The target is endopeptidase La from Mycobacteriales, possibly a single domain of it.

Target sequence: MPILPMFPLGTALLPGAGLPLHVFEPRYQQLVHDCMAAPDGPRFGVVLIARGREVGGGEQRNDVGTVARILLDTEIGNGRHVLECVAEERIRVVSWLPDDPYPRAEVEAWPDTGSGPVDLSPLLGSLERLYDLLDRLTEGNAPPPPSPSELPDDPGERLFAIARHVPMGEADRYAVLSTPGPAERLEVLTESVATAIDLASWKLQN

Starting binder sequence: MFLLVIDRLRKKGLSEEEIAEVFDEAVEIKKEEAKRQGALEESQKMEALLKVMEEKGLPDEELKEKYKKKVAFR

The predicted pose of the binder on its target:
């Protein structure tokens, strides 16, 4: 079971997402150095920080996360790094190890379970409605929604790709990340889009 | 956008150490998140970066516009 450097962050990282980071704390400067020297390529795990910021010894951590690969490491002065990363596979934390000096964990890949077709038509309709609202809220400055031809063929991956285009809070994003497969993910994401529609509608009326 | 910020600061004549200082000052604005994480993701610090640039007499209207468009979807 592989041991991975781990980076607890204030964002839930969905597979396929970009992750631009400014790294300044010495223990995480060491994480970057170790990742860039790794023979298997520069990879680390990301988990959303659980609540409890006042707990001594650091943050509380969730056990579902995502592998990030460093695509570009730009060093600026004073040992600071600016990273461009991309999210790869979803993982579960099997066990946390003592920090040395950064968090480390035994992890396993967590692929989707379940199979069979899912009907995305209602979700795609709701997404179109959301983007109409966002276009009005931004007075025509909204980026375009994703083209259907740009989305992955696999239903589970397609739902993660759609989720990357929906505004939501990090707890909701973590709920999407934590779904075991396409059917559950469709259900959770449909709720998140409905919430986003309600919020956007409220902002337009008030 | 971090790389664009770095590029623009280099073109404005800042040294690598001065660029690091701009980024570190933005960390101070976000210090509660920084204390918790040890790093800041772009969505967490771009507003602070733009504020620090303004305070140092280095405003960049193109960066501001790109950020406004991006954050509208948050």
């Amino acid at each position: 079971m592989p041991i991975l450097p781990m980076f607890p962050l204030g964002t839930a990282l969905l597979p396929g997402a970009g992750l631009p980071l400014h790294v300044f704390e010495p223990r995480y400067q060491q994480l970057v150095h170790d990742c860039m020297a790794a023979p298997d390529g520069p990879r680390f795990g990301v988990v959303l920080i659980a609540r409890g910021r006042e707990v001594g010894g650091g943050e509380q951590r969730n056990d579902v996360g995502t592998v990030a690969r460093i695509l570009l490491d730009t060093e600026i002065g004073n040992g600071r790094h600016v990273l461009e990363c991309v999210a790869e596979e979803r993982i579960r934390v099997v066990s946390w190890l003592p920090d040395d000096p950064y968090p480390r964990a035994e992890v396993e890949a967590w692929p989707d379970t379940g199979s069979g077709p899912v009907d995305l038509s209602p979700l795609l309709g709701s997404l179109e409605r959301l983007y109409d609202l966002l276009d009005r809220l931004t007075e025509g400055n909204a980026p375009p929604p994703p083209s259907p031809s740009e989305l992955p063929d696999d239903p589970g991956e397609r739902l993660f790709a759609i989720a990357r285009h929906v505004p939501m809070g990090e707890a909701d994003r973590y709920a999407v990340l934590s779904t075991p497969g396409p059917a559950e993910r469709l259900e959770v994401l449909t709720e998140s889009v409905a919430t986003a529609i309600d919020l956007a509608s409220w902002k337009l009326q008030n | 956008m971090f790389l664009l910020v770095i590029d623009r600061l280099r073109k404005k004549g800042l040294s690598e150490e001065e660029i690091a200082e701009v980024f570190d000052e933005a960390v101070e604005i976000k210090k509660e998140e920084a204390k918790r994480q040890g790093a800041l993701e772009e969505s967490q610090k771009m507003e602070a970066l733009l504020k620090v640039m303004e305070e140092k007499g280095l405003p960049d209207e193109e960066l501001k516009e790109k950020y406004k468009k991006k954050v509208a979807f948050r």

All structures and binding effects described here are inferred by computation, not observed in experiments.

The first variant, A20G + E41S, is a better predicted binder than the starting design. In the binder's second helix, Ala20 rests against target Ile76, Gly77 and Asn78, whereas glycine only grazes the first two. Binder Asp24 now packs against target Arg80. In the binder's strand, position 41 lightly touches target Pro20 and Leu21 before and after. Removing a charge there may help, but the replacements cannot be credited separately. Both are kept in the parent sequence, the best design so far, on which each new variant is built and judged.

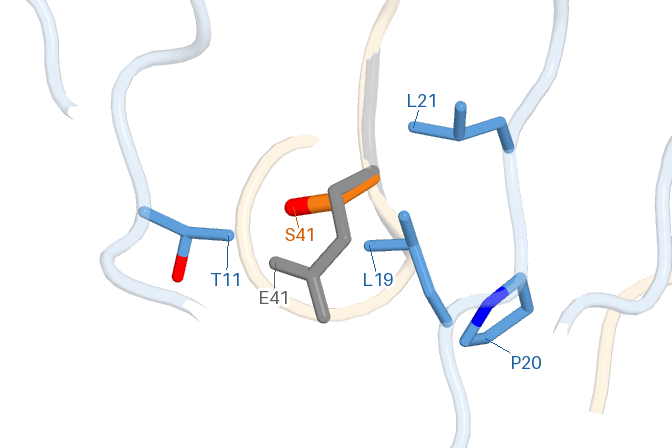
E41S beside target Thr11, Leu19, Pro20 and Leu21, with the old side chain in gray, the new one in orange and target residues in blue. Dashes in these pictures mark polar contacts in a single prediction; the text counts only contacts that most of the models share.

With E16T + F23H, computed binding goes down sharply. In the parent, Glu16 makes a backbone hydrogen bond with target Gly77, and Phe23, further along the second helix, packs against target His22, Ile76 and Val82. The variant cannot be placed reliably on the target, so its contacts are unknown. A polar histidine plausibly suits this largely hydrophobic patch less well than phenylalanine, though Thr16 may share the blame.

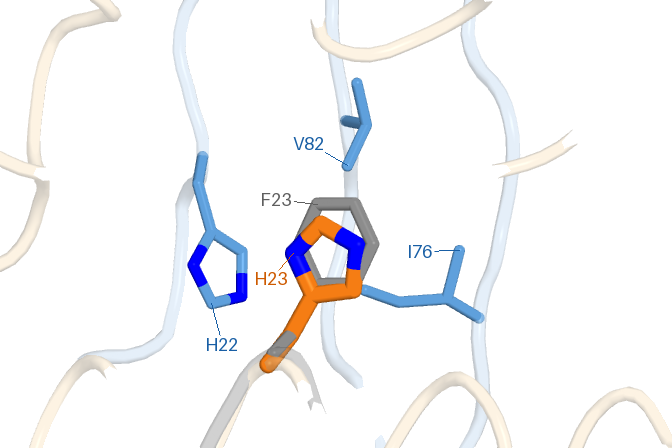
F23H with target His22, Ile76 and Val82.

R10Y + E16S leaves computed binding about level. Arg10, in the binder's first helix, only brushes target Thr74 and Glu75, and tyrosine finds no lasting contact. Ser16 retains the backbone hydrogen bond to target Gly77 and adds one from its side chain, while binder Asp24 loses its packing on target Arg80. An extra hydrogen bond need not bring a net gain, and the parent stays.

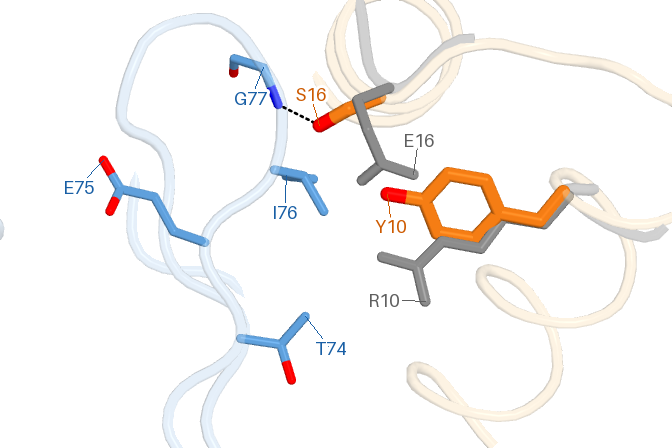
E16S and R10Y near target Thr74, Glu75, Ile76 and Gly77.

The predicted effect of E17Q + A39L is negative. Position 17 skims target Gly77 with either side chain. In the binder's strand, Ala39 fits against target Phe7 and Val23, but leucine keeps only Phe7. Nearby, binder Gln37 loses its packing on target Leu9 and its hydrogen bond to Gly10, and binder Gly38 loses a backbone hydrogen bond to target Phe24. New contacts from binder Leu3 and Asp24 do not compensate. The likely reading is that leucine is too bulky and displaces this segment, although it is not tested alone.

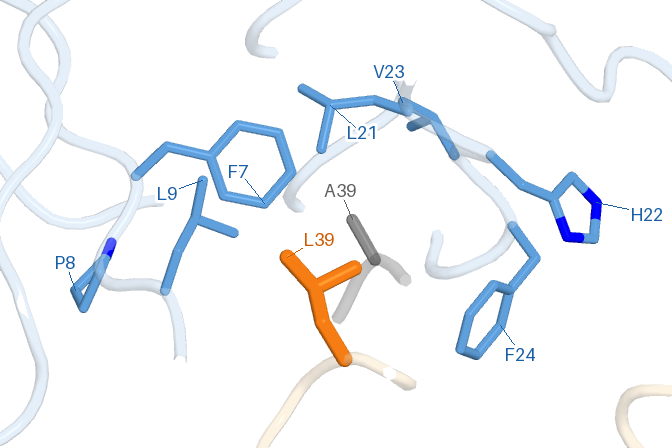
A39L among target Phe7, Pro8, Leu9, Leu21, His22, Val23 and Phe24.

E16N is about equal to the parent by the score and is not kept. Asparagine preserves the backbone hydrogen bond with target Gly77 and adds packing on Ile76, while binder Leu3 loses target Thr74. A bond between backbones needs no particular side chain, which may explain the tolerance.

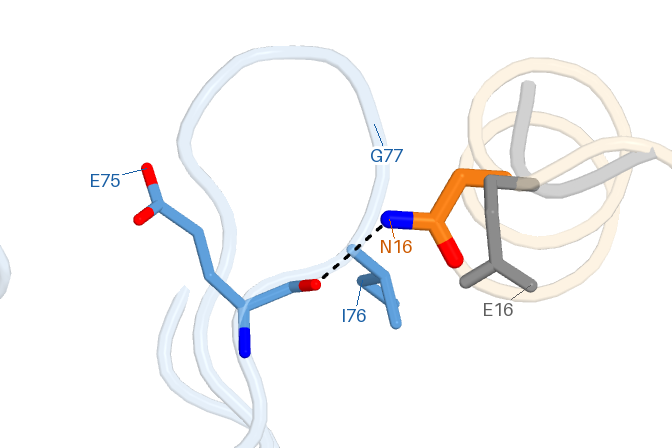
E16N next to target Glu75, Ile76 and Gly77.

Computed binding goes up with K69I. Lys69, in the binder's fourth helix, makes only glancing contact with target Asn141 and Pro143, whereas isoleucine packs against Asn141. Binder Arg74 also ceases to sit close to the like charge of target Arg173. A compact, nonpolar side chain probably settles against this target loop more readily than a flexible, charged one. Ile69 joins the parent sequence.

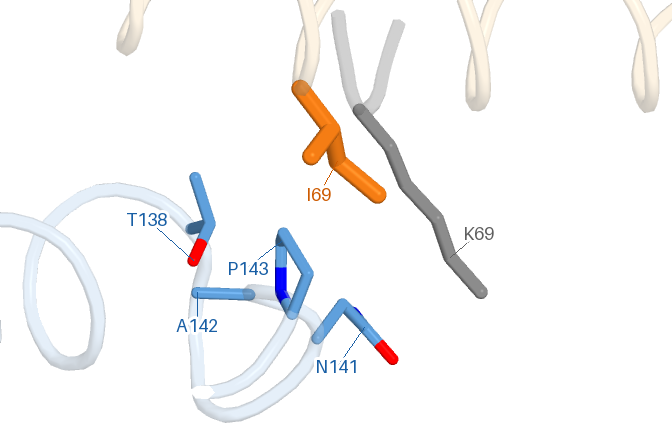
K69I with target Thr138, Asn141, Ala142 and Pro143.

R36M + F73N is a far poorer predicted binder. Near the end of the second helix, Met36 packs on target Ile49, which arginine only grazes in the parent. In the fourth helix, however, Phe73 lies against target Tyr131, Leu134, Ala142 and Pro143, and asparagine holds on to Pro143 alone. Putting a small polar group in this hydrophobic pocket is the likelier cause of the drop, though the paired replacement leaves that unproven.

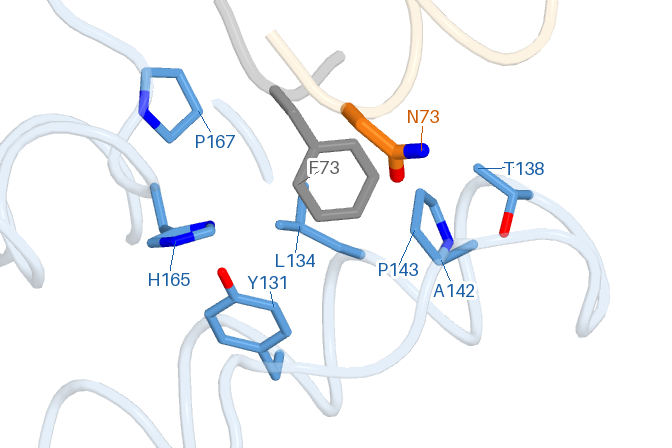
F73N amid target residues including Tyr131, Leu134, Ala142 and Pro143.

E16N, now on the parent carrying Ile69, has a neutral predicted effect. Asparagine packs on target Ile76, but this time the backbone hydrogen bond with Gly77 is absent, and binder Arg74 again approaches target Arg173. These shifts amount to little overall, and Glu16 stays.

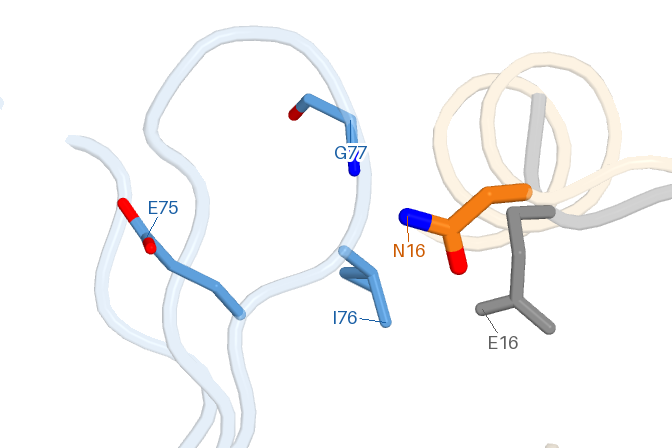
E16N beside target Glu75, Ile76 and Gly77.

F73M leaves computed binding essentially unchanged. Methionine gives up phenylalanine's contact with target Ala142 but still reaches Tyr131, Leu134 and Pro143. The pocket therefore seems to accept a sizeable nonpolar side chain without requiring an aromatic ring. With no gain, the parent retains Phe73.

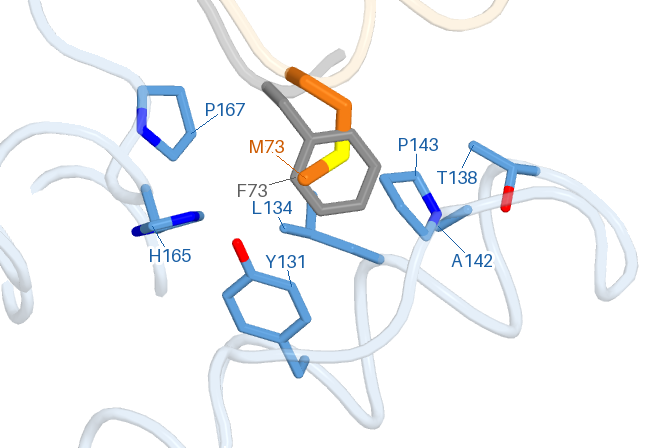
F73M with target residues including Tyr131, Leu134, Ala142 and Pro143.

F73Y is inferior by the score. Tyrosine touches the same target residues as phenylalanine, namely Tyr131, Leu134, Ala142 and Pro143, so lost contacts are not the explanation. Its hydroxyl may crowd the pocket or be shielded from water without finding a hydrogen-bond partner. A dislike of polar groups here would also fit the results with methionine and asparagine.

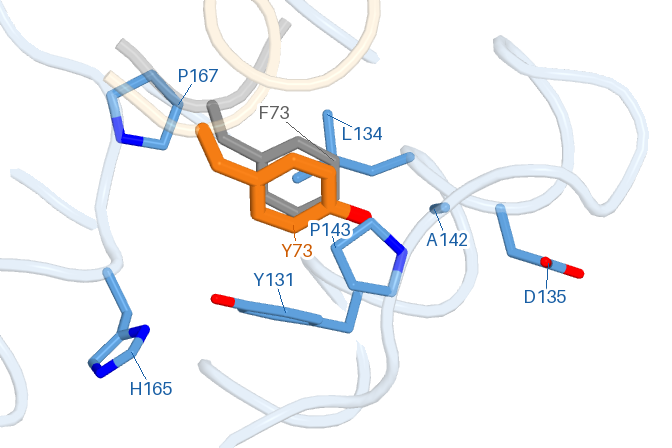
F73Y with target residues including Tyr131, Leu134, Asp135, Ala142 and Pro143.

With I69E, computed binding goes down. Isoleucine's packing on target Asn141 gives way to faint contact with Asn141 and Pro143, much as with the original lysine. Since side chains of both charges fare worse than isoleucine, nonpolar packing seems to matter more here than the sign of the charge.

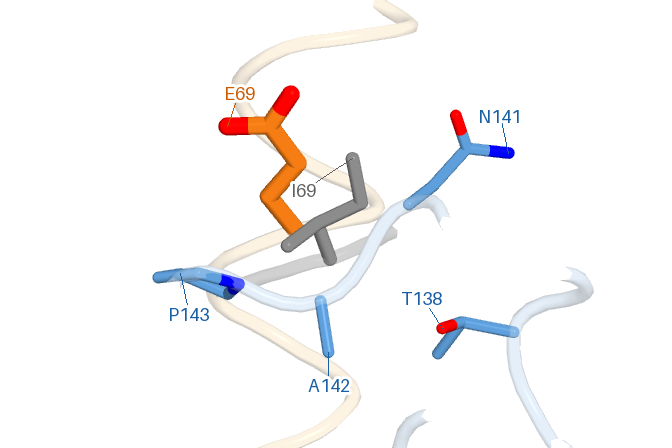
I69E near target Thr138, Asn141, Ala142 and Pro143.

L40W is a poorer predicted binder. Like leucine, tryptophan at this strand position keeps a backbone hydrogen bond with target His22 and packs on Phe24. The losses lie on either side: binder Gln37 no longer packs on target Leu9, and binder Glu42 loses its backbone hydrogen bond with target Pro20. The large ring may shift the strand's seating, a reminder to check a residue's neighbors as well as its own contacts.

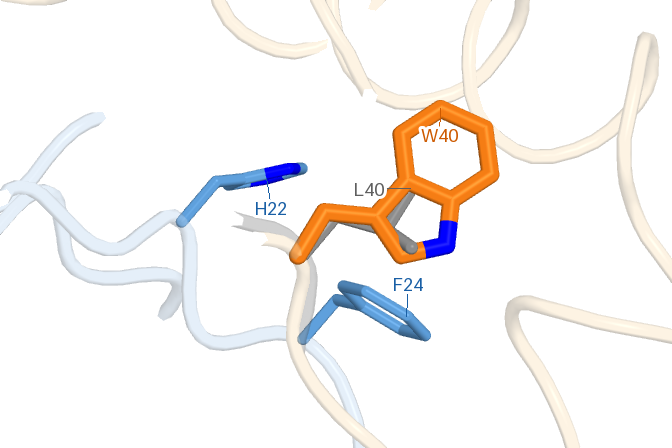
L40W against target His22 and Phe24.

For L3M + I19R, the predicted effect is negative. Leu3, in the first helix, packs on target Thr74 and Glu84, while methionine keeps only Thr74. Ile19, in the second helix, has no persistent target contact in this parent, and arginine merely brushes Ile76. Binder Glu16 gains packing on target Gly77. The cost could come from looser packing at position 3, from a charge that disturbs the binder's own helices at position 19, or from both.

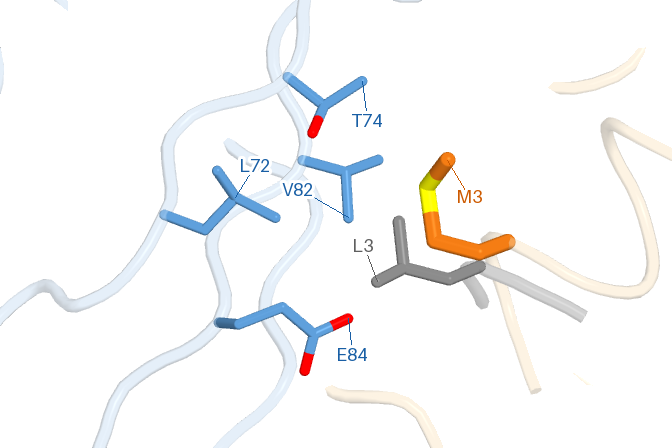
L3M with target Leu72, Thr74, Val82 and Glu84.

S41T is far superior by the score. Serine and threonine both make only light contact with target Thr11, Leu19, Pro20 and Leu21, and the visible gain is a distant hydrogen bond from the backbone of binder Gly20 to target Arg80. The contacts hardly account for so large a change. Threonine's branched side chain favors strand geometry more than serine or the original glutamate does, so it may steady the segment that pairs with the target. Thr41 is carried forward.

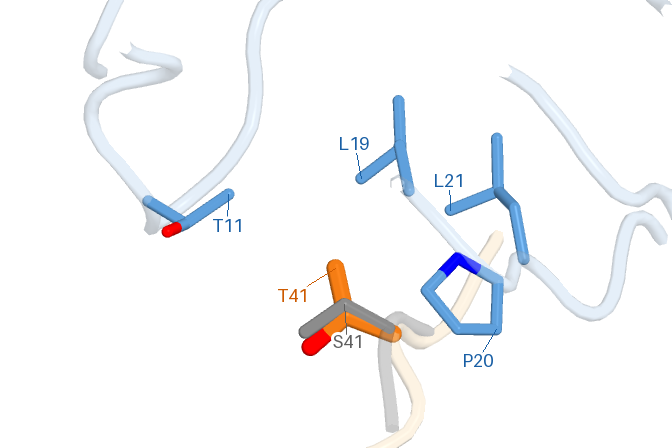
S41T alongside target Thr11, Leu19, Pro20 and Leu21.

Computed binding goes down steeply with I6F. Ile6, in the first helix, fits against target Ile76 and Val82. Phenylalanine retains only Ile76, and the hydrogen bond from binder Gly20 to target Arg80 disappears. Both side chains are hydrophobic, so shape is the probable issue: the rigid ring may not fit the space that isoleucine fills.

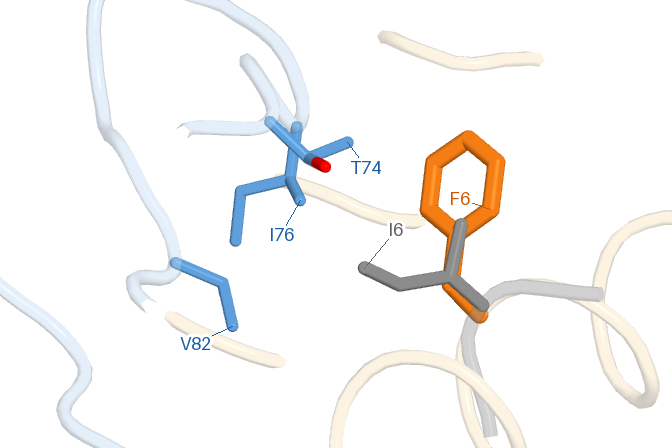
I6F with target Thr74, Ile76 and Val82.

E42D + F73M is a comparable predicted binder to the parent. At the start of the third helix, Asp42 reproduces glutamate's backbone hydrogen bond and packing with target Pro20. Met73 again covers target Tyr131, Leu134 and Pro143 while missing Ala142. Both replacements appear tolerated, and neither is kept.

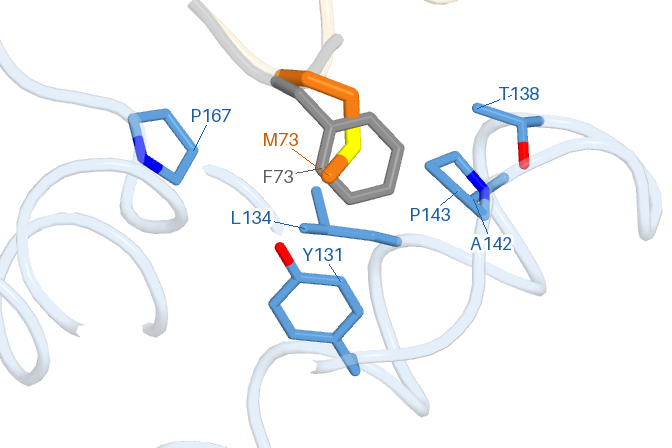
F73M among target residues including Tyr131, Leu134, Ala142 and Pro143.

The predicted effect of K45G is positive. Lys45, in the third helix, packs on target His22 and hydrogen-bonds to it, whereas glycine makes no stable contact. Binder Leu3 gains packing on target Val82, but binder Ala39 loses target Leu21, and binder Glu42 loses its backbone hydrogen bond with target Pro20. The contacts do not explain the improvement. Perhaps holding a long, charged lysine against His22 costs more than its hydrogen bond returns. Gly45 enters the parent sequence.

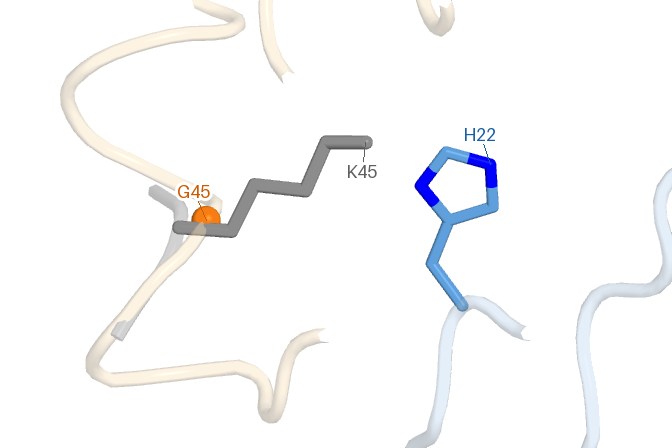
K45G next to target His22.

On this updated parent, E16N makes no appreciable difference to computed binding. Glu16 now only skims target Glu75, Ile76 and Gly77, while asparagine packs on Ile76 and forms the backbone hydrogen bond with Gly77. As before, the altered contacts bring no net benefit, and the parent is unchanged.

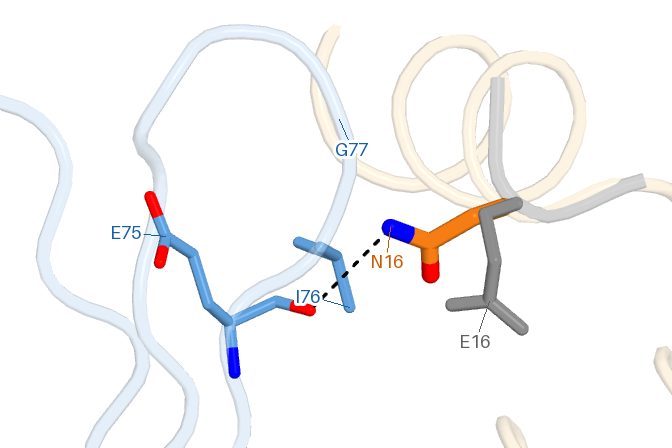
E16N near target Glu75, Ile76 and Gly77.

The best design overall carries A20G + E41T + K45G + K69I. It is a far better predicted binder than the starting design, and its interface is modelled with confidence.

Final binder sequence: MFLLVIDRLRKKGLSEEEIGEVFDEAVEIKKEEAKRQGALTESQGMEALLKVMEEKGLPDEELKEKYKIKVAFR

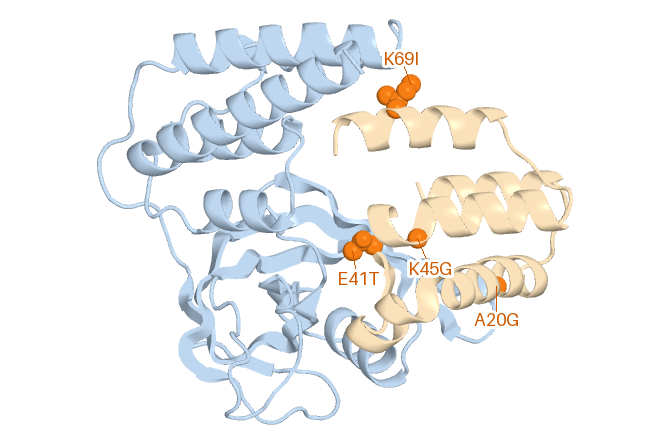
The whole final complex, with the target in pale blue, the binder in pale orange and the side chains that differ from the start as orange spheres.

The predictions favor a binder that lays a short, well-fitted strand along the target's His22 to Glu25 stretch. Binder Gly38 and Leu40 supply backbone hydrogen bonds, Ala39 fits against target Phe7 and Val23, and Gln37 engages target Leu9 and Gly10. Binder Val27, Ala34 and Leu40 gather around target Phe24. Small size appears to suit position 39, leucine is preferred to tryptophan at 40, and threonine is strongly preferred to serine at 41.

They also favor closely matched hydrophobic side chains on the neighboring target surface, which includes Pro20, His22, Thr74, Ile76 and Val82. Binder Phe2, Leu3, Ile6 and Phe23 cover it, with Asp24 forming a salt bridge to target Arg80. The evidence is clearest for keeping isoleucine over phenylalanine at position 6, since Leu3 and Phe23 are only changed in pairs with other residues and Phe2 is untested.

At the target pocket formed by Tyr131, Leu134, Ala142 and Pro143, the predictions favor phenylalanine or methionine at binder position 73, with nonpolar Ile69 against target Asn141. Elsewhere, glycine outperforms lysine at position 45, and extra contacts from position 16 bring no gain. The changes to avoid are added bulk at positions 6 and 40 and probably 39, polar groups at 73 and probably 23, and either charge at 69.